Engineer: The surface this antibody Fv covers on its target, a bacterial HicA family toxin, takes in the N-terminus, nearby loops and parts of several helices.

The target is: MAEGDTDLLELMRRTRRGWGQSDFDRLYRSFGFREITRPRAPHRVYVHPEFTELRATVGWHRALAKGYATTAVRLIDTLLSRQAEQEREEEKGDST

The starting design is: VH: EVQLVESGGGLVQPGGSLRLSCAASEFTISRYYMSWVRQAPGKGLEWVSVIYRNGVTSYADSVKGRFTISRDSSKNTLYLQMNSLRAEDTAVYYCARVTHSGRFDYWGQGTLVTVSS VL: DIQMTQPPSPLFASVGDRVTITCRASQSIYIALAWYQQKPGKAPKLLIYKAKLLQSGVPSRFSGSGSETEFTLTISSLQPDDFATYYCQQTFDNSLTFGQGTKVEIK

Here is the predicted structure of the unmutated complex.
């Protein structure tokens, strides 16, 4: 549960290169993903605590940033779609 | 009107246990994130715990291993089981509804827990 | 862990004053900030979310601004009902951290 850095999401959607691990960490955390701590691993793993099938690995290789950005955009778009479906199934409330 | 009513507060000795309840009305608690927030006398707000819609839980470091958040959907009630209580746990405990964005949009009136010998 | 810092209490003001309350985050939180009002003996009440959006039913004299690490709550003309304690909260990640609060007291 978090607000979501939608500006960063849209930047990654438009430009999928030049991103580092800290950018993905910020993006995933801002959409409520949790980092799974791994001992001495060079990769970070992010899982959404409510939608646990939404899972990604982010490595330190900047050359692969396009692939990580493509994955992040798709996972977060899926999350937002899942959240919108839940809100439609519930009556419209003040929170929507 | 959305209402949250806490109960179960009282005086308890250090090392003791207490269970707080929060009865919800006008909404179904399992469709929302639910949280406990506490406030020591004269102090600020401190987040304690949250339960997600799917039942996943999270805790502040200060209470991990001692406190357990749970709910009973059939009674539309949130619980906080507090074990191994310490003097620093003395506070008013609020039950609150949390949006998927992390905002606390409805709060109960609070229930006072006093941990003292 | 994201730390939220508010200025020391109390802040003294008179009815009609423009009141500004600041909140600083220990790291960038985008616009993920909420403001709450709490009166003695009462639960907190959500005023502002996403740094600047007013919650339903909140008077328009309340406004919020800021992004990244520096945020402000402004009361354009303080009313008697506005003497209270104000808390900021980061909503950037799952840790949901509050500031210490800023009490607005009558001058």
């Amino acid at each position: 549960m978090a607000e979501g850095d939608t500006d960063l999401l849209e930047l990654m959607r438009r430009t999928r290169r030049g991103w580092g691990q800290s950018d993905f960490d910020r993006l995933y955390r801002s959409f409520g993903f949790r980092e799974i701590t791994r001992p001495r691993a060079p990769h970070r793993v992010y899982v959404h605590p409510e939608f646990t099938e939404l899972r990604a690995t982010v490595g330190w290789h900047r050359a692969l940033a396009k692939g990580y950005a493509t994955t992040a955009v798709r996972l977060i778009d899926t999350l937002l779609s899942r959240q919108a479906e839940q809100e439609r199934e519930e009556e419209k409330g003040d929170s929507t | 009107e959305v209402q949250l009513v806490e109960s179960g507060g009282g005086l308890v000795q250090p090392g003791g246990s207490l269970r707080l309840s929060c009865a919800a009305s006008e909404f179904t608690i399992s469709r929302y994130y639910m949280s406990w927030v506490r406030q020591a006398p004269g102090k600020g707000l401190e987040w304690v715990s949250v339960i997600y819609r799917n039942g996943v839980t999270s805790y502040a470091d200060s209470v991990k291993g001692r406190f357990t958040i749970s709910r009973d959907s059939s009674k539309n009630t949130l619980y906080l089981q507090m074990n191994s209580l310490r003097a620093e746990d003395t506070a008013v405990y609020y039950c609150a509804r949390v949006t998927h964005s992390g905002r606390f949009d409805y709060w109960g009136q609070g229930t006072l827990v006093t941990v003292s010998s | 862990d994201i730390q939220m810092t508010q200025p020391p209490s109390p802040l003294f003001a008179s009815v009609g004053d423009r009141v500004t309350i600041t909140c600083r985050a220990s790291q960038s939180i985008y616009i993920a900030l909420a403001w709450y009002q709490q009166k003695p003996g009462k639960a907190p009440k959500l005023l502002i979310y996403k740094a600047k959006l007013l919650q339903s039913g909140v008077p328009s004299r309340f406004s919020g601004s800021g992004s990244e690490t520096e945020f402000t709550l402004t009361i354009s003309s303080l009313q008697p009902d506005d003497f209270a304690t104000y808390y900021c909260q980061q909503t950037f990640d799952n840790s949901l951290t509050f500031g210490q609060g800023t009490k607005v007291e009558i001058k």

Analyst: Every structure here is computed, and every binding outcome is inferred from those structures, not measured. Numbering runs sequentially along each chain, with no antibody scheme. Each round is compared with the parent sequence, the best design so far.

Engineer: Is the effect of light-chain T91A and F92M on predicted affinity positive, negative or null?

Analyst: Strongly negative. Alanine keeps the backbone hydrogen bond to target E3 but loses threonine's other bond and its packing there. Methionine reaches only target S30, where phenylalanine also covers R26. Either loss could matter.

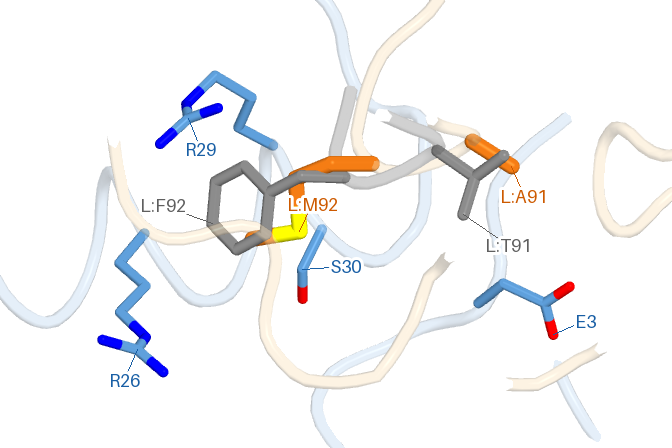
Light-chain T91A and F92M near target E3, R26 and S30, with old side chains gray, new ones orange and target residues blue. Throughout, dashed lines are the polar contacts of just the one model drawn; the text goes by what most predictions agree on, which may be fewer bonds.

Engineer: How does heavy-chain N54R with light-chain Y30R and F92I rank against the parent sequence?

Analyst: Below it in predicted binding. Heavy-chain R54 trades backbone bonds with target P49 and E50 for a salt bridge to E53, but sits near positive R82. Light-chain R30 pairs with target D5 and D7, while isoleucine misses target R26.

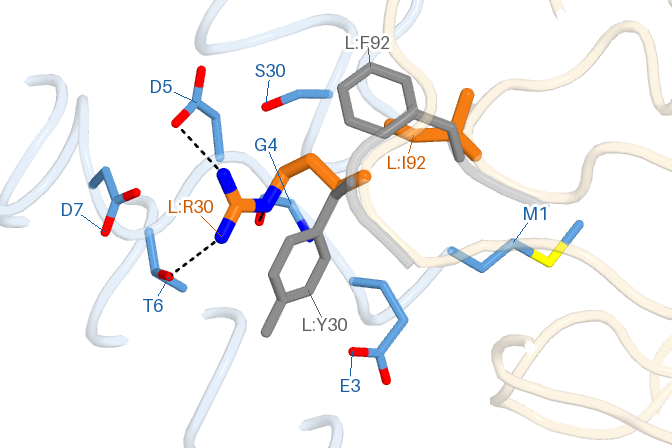
Light-chain Y30R and F92I near target D5, D7 and S30, with the old binder overlaid on the new pose.

Engineer: Does heavy-chain R103L with light-chain F92L gain or lose affinity?

Analyst: It is predicted to lose heavily. No reliable binding arrangement emerges, so the new contacts are unknown. Leucine cannot replace arginine's salt bridge to target E3, and it lacks the ring that rests on target R26 and S30.

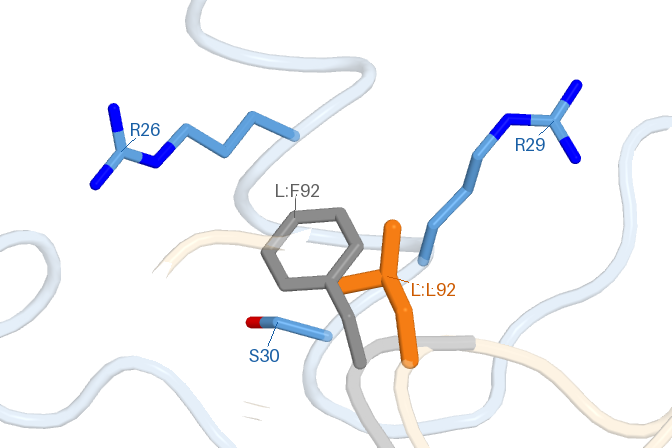
Light-chain F92L near target R26, R29 and S30.

Engineer: What effect do heavy-chain V56I and T99V have?

Analyst: A negative one on predicted affinity. Isoleucine only grazes target P49, as valine does, and heavy-chain V99 loses a faint contact with target M1. Heavy-chain Y52 also leaves that methionine, but these shifts explain little.

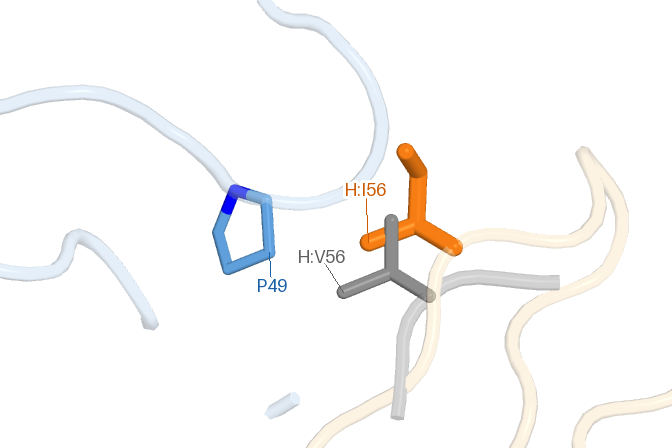
Heavy-chain V56I beside target P49.

Engineer: Where does the variant with heavy-chain V50F, Y52M and S101L rank?

Analyst: Below the parent sequence in modelled binding. Phenylalanine still meets target M1, but the new methionine retains only P49, and leucine loosens serine's contact with target E3. Extra hydrophobic bulk apparently gives no better fit.

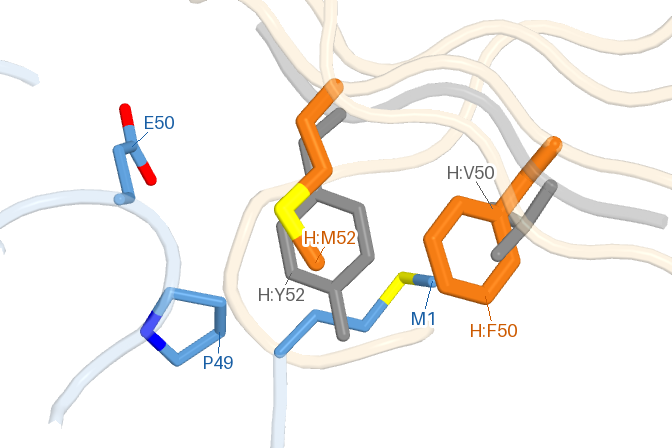
Heavy-chain V50F and Y52M near target M1, P49 and E50.

Engineer: Do heavy-chain T99R and light-chain K50R raise or lower affinity?

Analyst: They raise predicted affinity, and both enter the parent sequence. Where threonine only brushes target M1, heavy-chain R99 forms a salt bridge with target E90. Light-chain R50 adds one with target E3, although heavy-chain R103 loses its own. Arginine's long, positive side chain plausibly suits both acidic sites, but neither change is isolated.

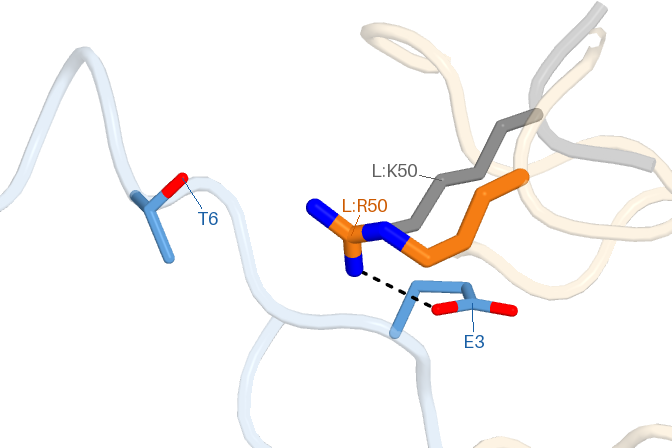
Light-chain K50R near target E3 and T6.

Engineer: Is heavy-chain S101R with light-chain S28Q positive, negative or null?

Analyst: Strongly negative for predicted affinity. Arginine gains a salt bridge to target E3 but loses serine's backbone bond, and glutamine drops the hydrogen bonds to target R26. Heavy-chain R53 also loses target E50. The new charge pair seems poor compensation.

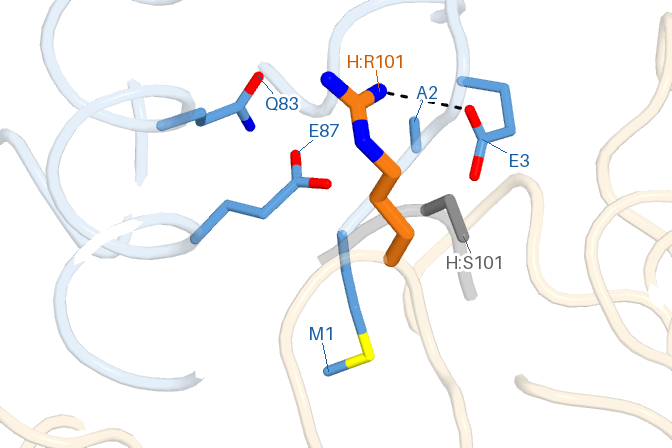
Heavy-chain S101R near target M1, A2 and E3.

Engineer: How do heavy-chain Y32D and R99N with light-chain D93I rank?

Analyst: Far below the parent sequence, with no dependable complex predicted. The changes remove the charges that pair with target E90 and R29. Aspartate also replaces a ring lying against target E90 and D94, which probably repel it.

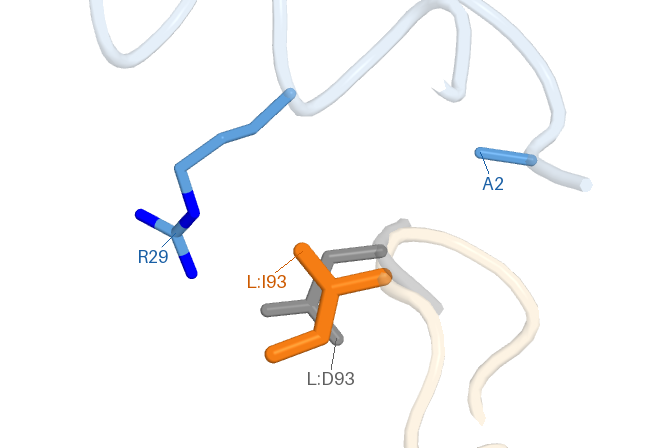
Light-chain D93I near target A2 and R29, with the variant overlaid on the earlier pose.

Engineer: Does heavy-chain Y52K with light-chain D93Y gain or lose?

Analyst: It loses much predicted affinity, and its placement is uncertain. Lysine may substitute poorly for the ring against target P49, while the new tyrosine cannot keep aspartate's salt bridge to target R29.

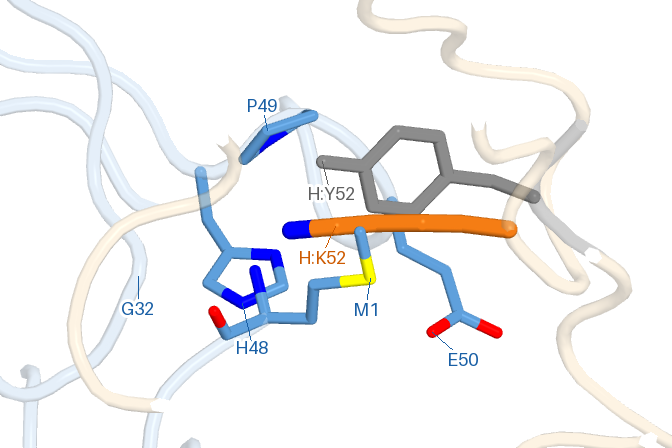
Heavy-chain Y52K near target M1 and P49, with the variant overlaid on the earlier pose.

Engineer: What is the effect of heavy-chain H100N and light-chain Y30I?

Analyst: Sharply negative in the prediction, with no trustworthy pose. In the parent sequence, histidine hydrogen-bonds to target A2, Q83 and E87, and tyrosine to target T6 and D7. Asparagine may be too small to span those sites, and isoleucine offers no polar group.

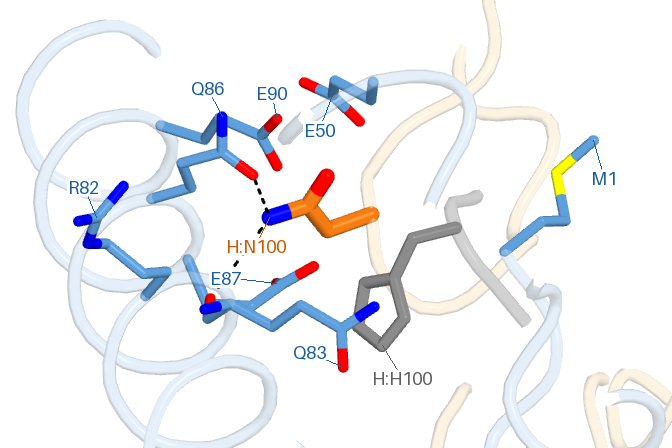
Heavy-chain H100N near target Q83, Q86 and E87.

Engineer: Where do light-chain F92I and L96F place?

Analyst: Far below the parent sequence in predicted binding, without a settled arrangement. Isoleucine removes the ring covering target R26 and S30. The new phenylalanine might crowd target M1, which leucine touches, though that is conjecture.

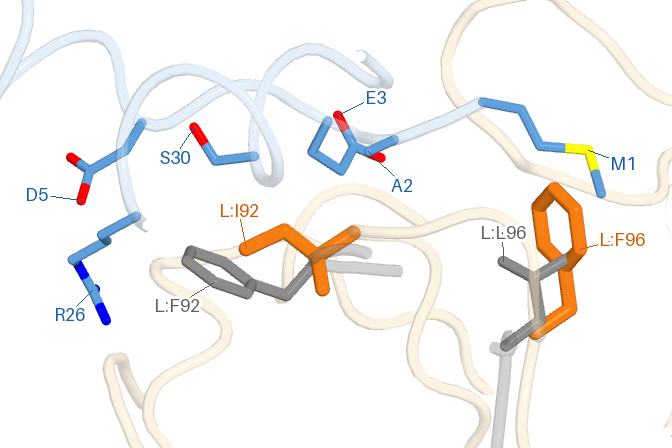
Light-chain F92I and L96F near target M1, R26 and S30, with the variant overlaid on the earlier pose.

Engineer: Is affinity gained or lost with heavy-chain Y52F and R53K?

Analyst: Lost, by a wide predicted margin. Tyrosine lies against target P49, while arginine links target E50, Q86 and E90. Lysine may not sustain that network, but without a credible modelled complex the cause stays open.

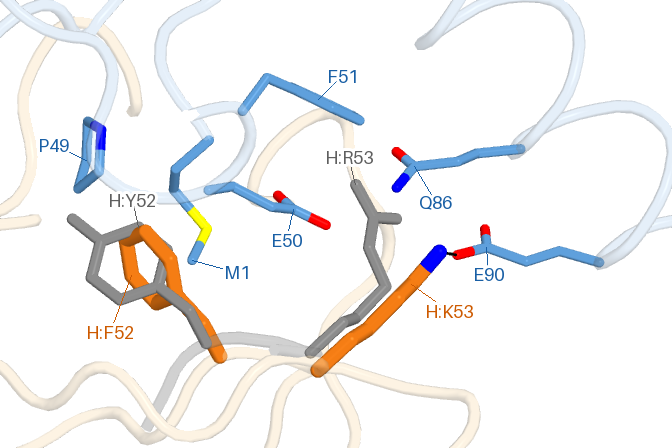
Heavy-chain Y52F and R53K near target P49, E50, Q86 and E90.

Engineer: Is heavy-chain Y32W with light-chain Y30R and D93Q positive, negative or null?

Analyst: Positive for predicted affinity, and all three are carried forward. Tryptophan stays against target E90 but loses D94, and glutamine touches target R29 without the salt bridge. Arginine replaces tyrosine's hydrogen bonds to target T6 and D7 with salt bridges to D5 and D7. That charge match looks useful, but light-chain Y30R also appears in an earlier losing round, so its companions matter.

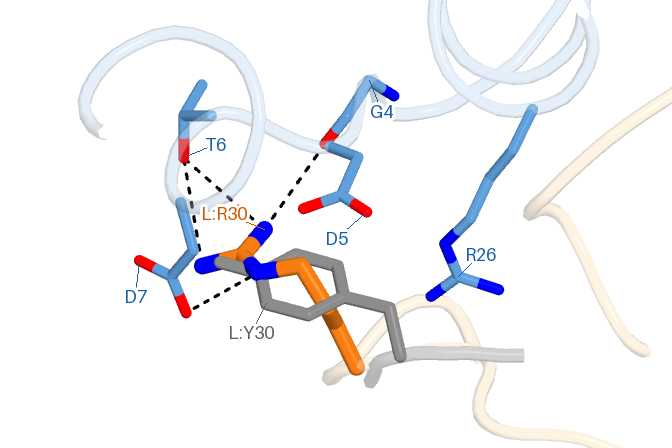
Light-chain Y30R near target G4, D5, T6 and D7.

Engineer: How do heavy-chain I29F and D105T rank?

Analyst: Above the parent sequence in predicted binding, and both are kept. Aspartate sits close to the likewise negative target D94, whereas threonine touches it and forms a hydrogen bond, plausibly turning repulsion into attraction. Heavy-chain position 29 has no stable target contact either way, though an indirect contribution is possible. Heavy-chain W32 now also lies against target G93 and D94.

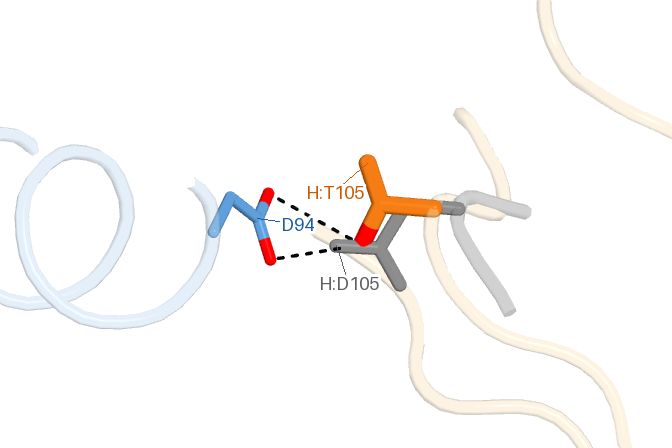
Heavy-chain D105T beside target D94.

Engineer: Does heavy-chain W32H with light-chain T91K and N94Y gain or lose?

Analyst: It loses substantially in predicted affinity. Histidine bonds to target D94 but covers less of the helix than tryptophan. Lysine adds a salt bridge to target E3, while tyrosine trades asparagine's bond to the target M1 backbone for contact with R34. Heavy-chain R53 again loses target E50.

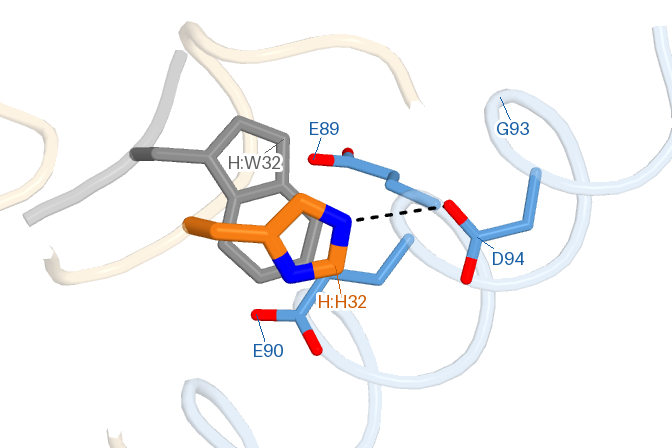
Heavy-chain W32H near target E90, G93 and D94.

Engineer: What effect do heavy-chain N54S, V56S and R99D have?

Analyst: A strongly negative one on predicted affinity. Both serines bond to the target P49 backbone, so that loop stays engaged. Aspartate, however, forfeits arginine's salt bridges to target E87, E90, E91 and D94 and puts negative charge beside E90. The reversal is the likeliest cause, though it is not isolated.

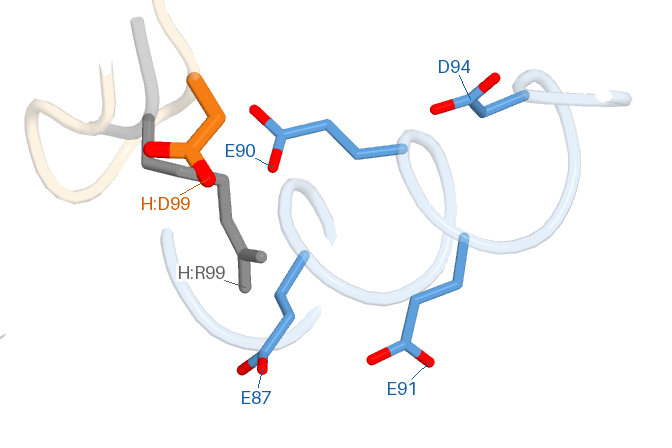
Heavy-chain R99D near target E87, E90, E91 and D94.

Engineer: Which design is best overall?

Analyst: The one with heavy-chain I29F, Y32W, T99R and D105T and light-chain Y30R, K50R and D93Q. It is predicted to bind far better than the start, with a confidently modelled interface.

Its sequence is: VH: EVQLVESGGGLVQPGGSLRLSCAASEFTFSRWYMSWVRQAPGKGLEWVSVIYRNGVTSYADSVKGRFTISRDSSKNTLYLQMNSLRAEDTAVYYCARVRHSGRFTYWGQGTLVTVSS VL: DIQMTQPPSPLFASVGDRVTITCRASQSIRIALAWYQQKPGKAPKLLIYRAKLLQSGVPSRFSGSGSETEFTLTISSLQPDDFATYYCQQTFQNSLTFGQGTKVEIK

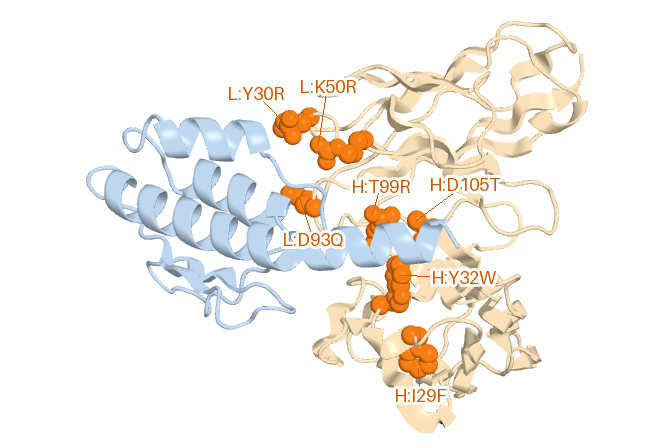
The whole final complex, with the target pale blue, the binder pale orange and side chains that differ from the start as orange spheres.

Engineer: What does this target want from a binder?

Analyst: The predictions favor well-placed arginines facing its acidic patches: heavy-chain R99 at the target's E87 to D94 stretch, heavy-chain R53 at target E50, light-chain R30 at target D5 and D7, and light-chain R50 at target E3. Beside target D94, they favor neutral, polar heavy-chain T105.

They also favor rings, with heavy-chain W32 and H100 along the target's C-terminal helix, heavy-chain Y33 and Y52 around target M1, and light-chain F92 over target R26 and S30. Small polar residues, namely light-chain S28, T91 and N94 and heavy-chain N54, supply hydrogen bonds.

They disfavor acids facing that helix, smaller or nonaromatic replacements for those rings, and added positive charge that costs existing bonds. Since every round combines changes, each preference at a single position remains an inference.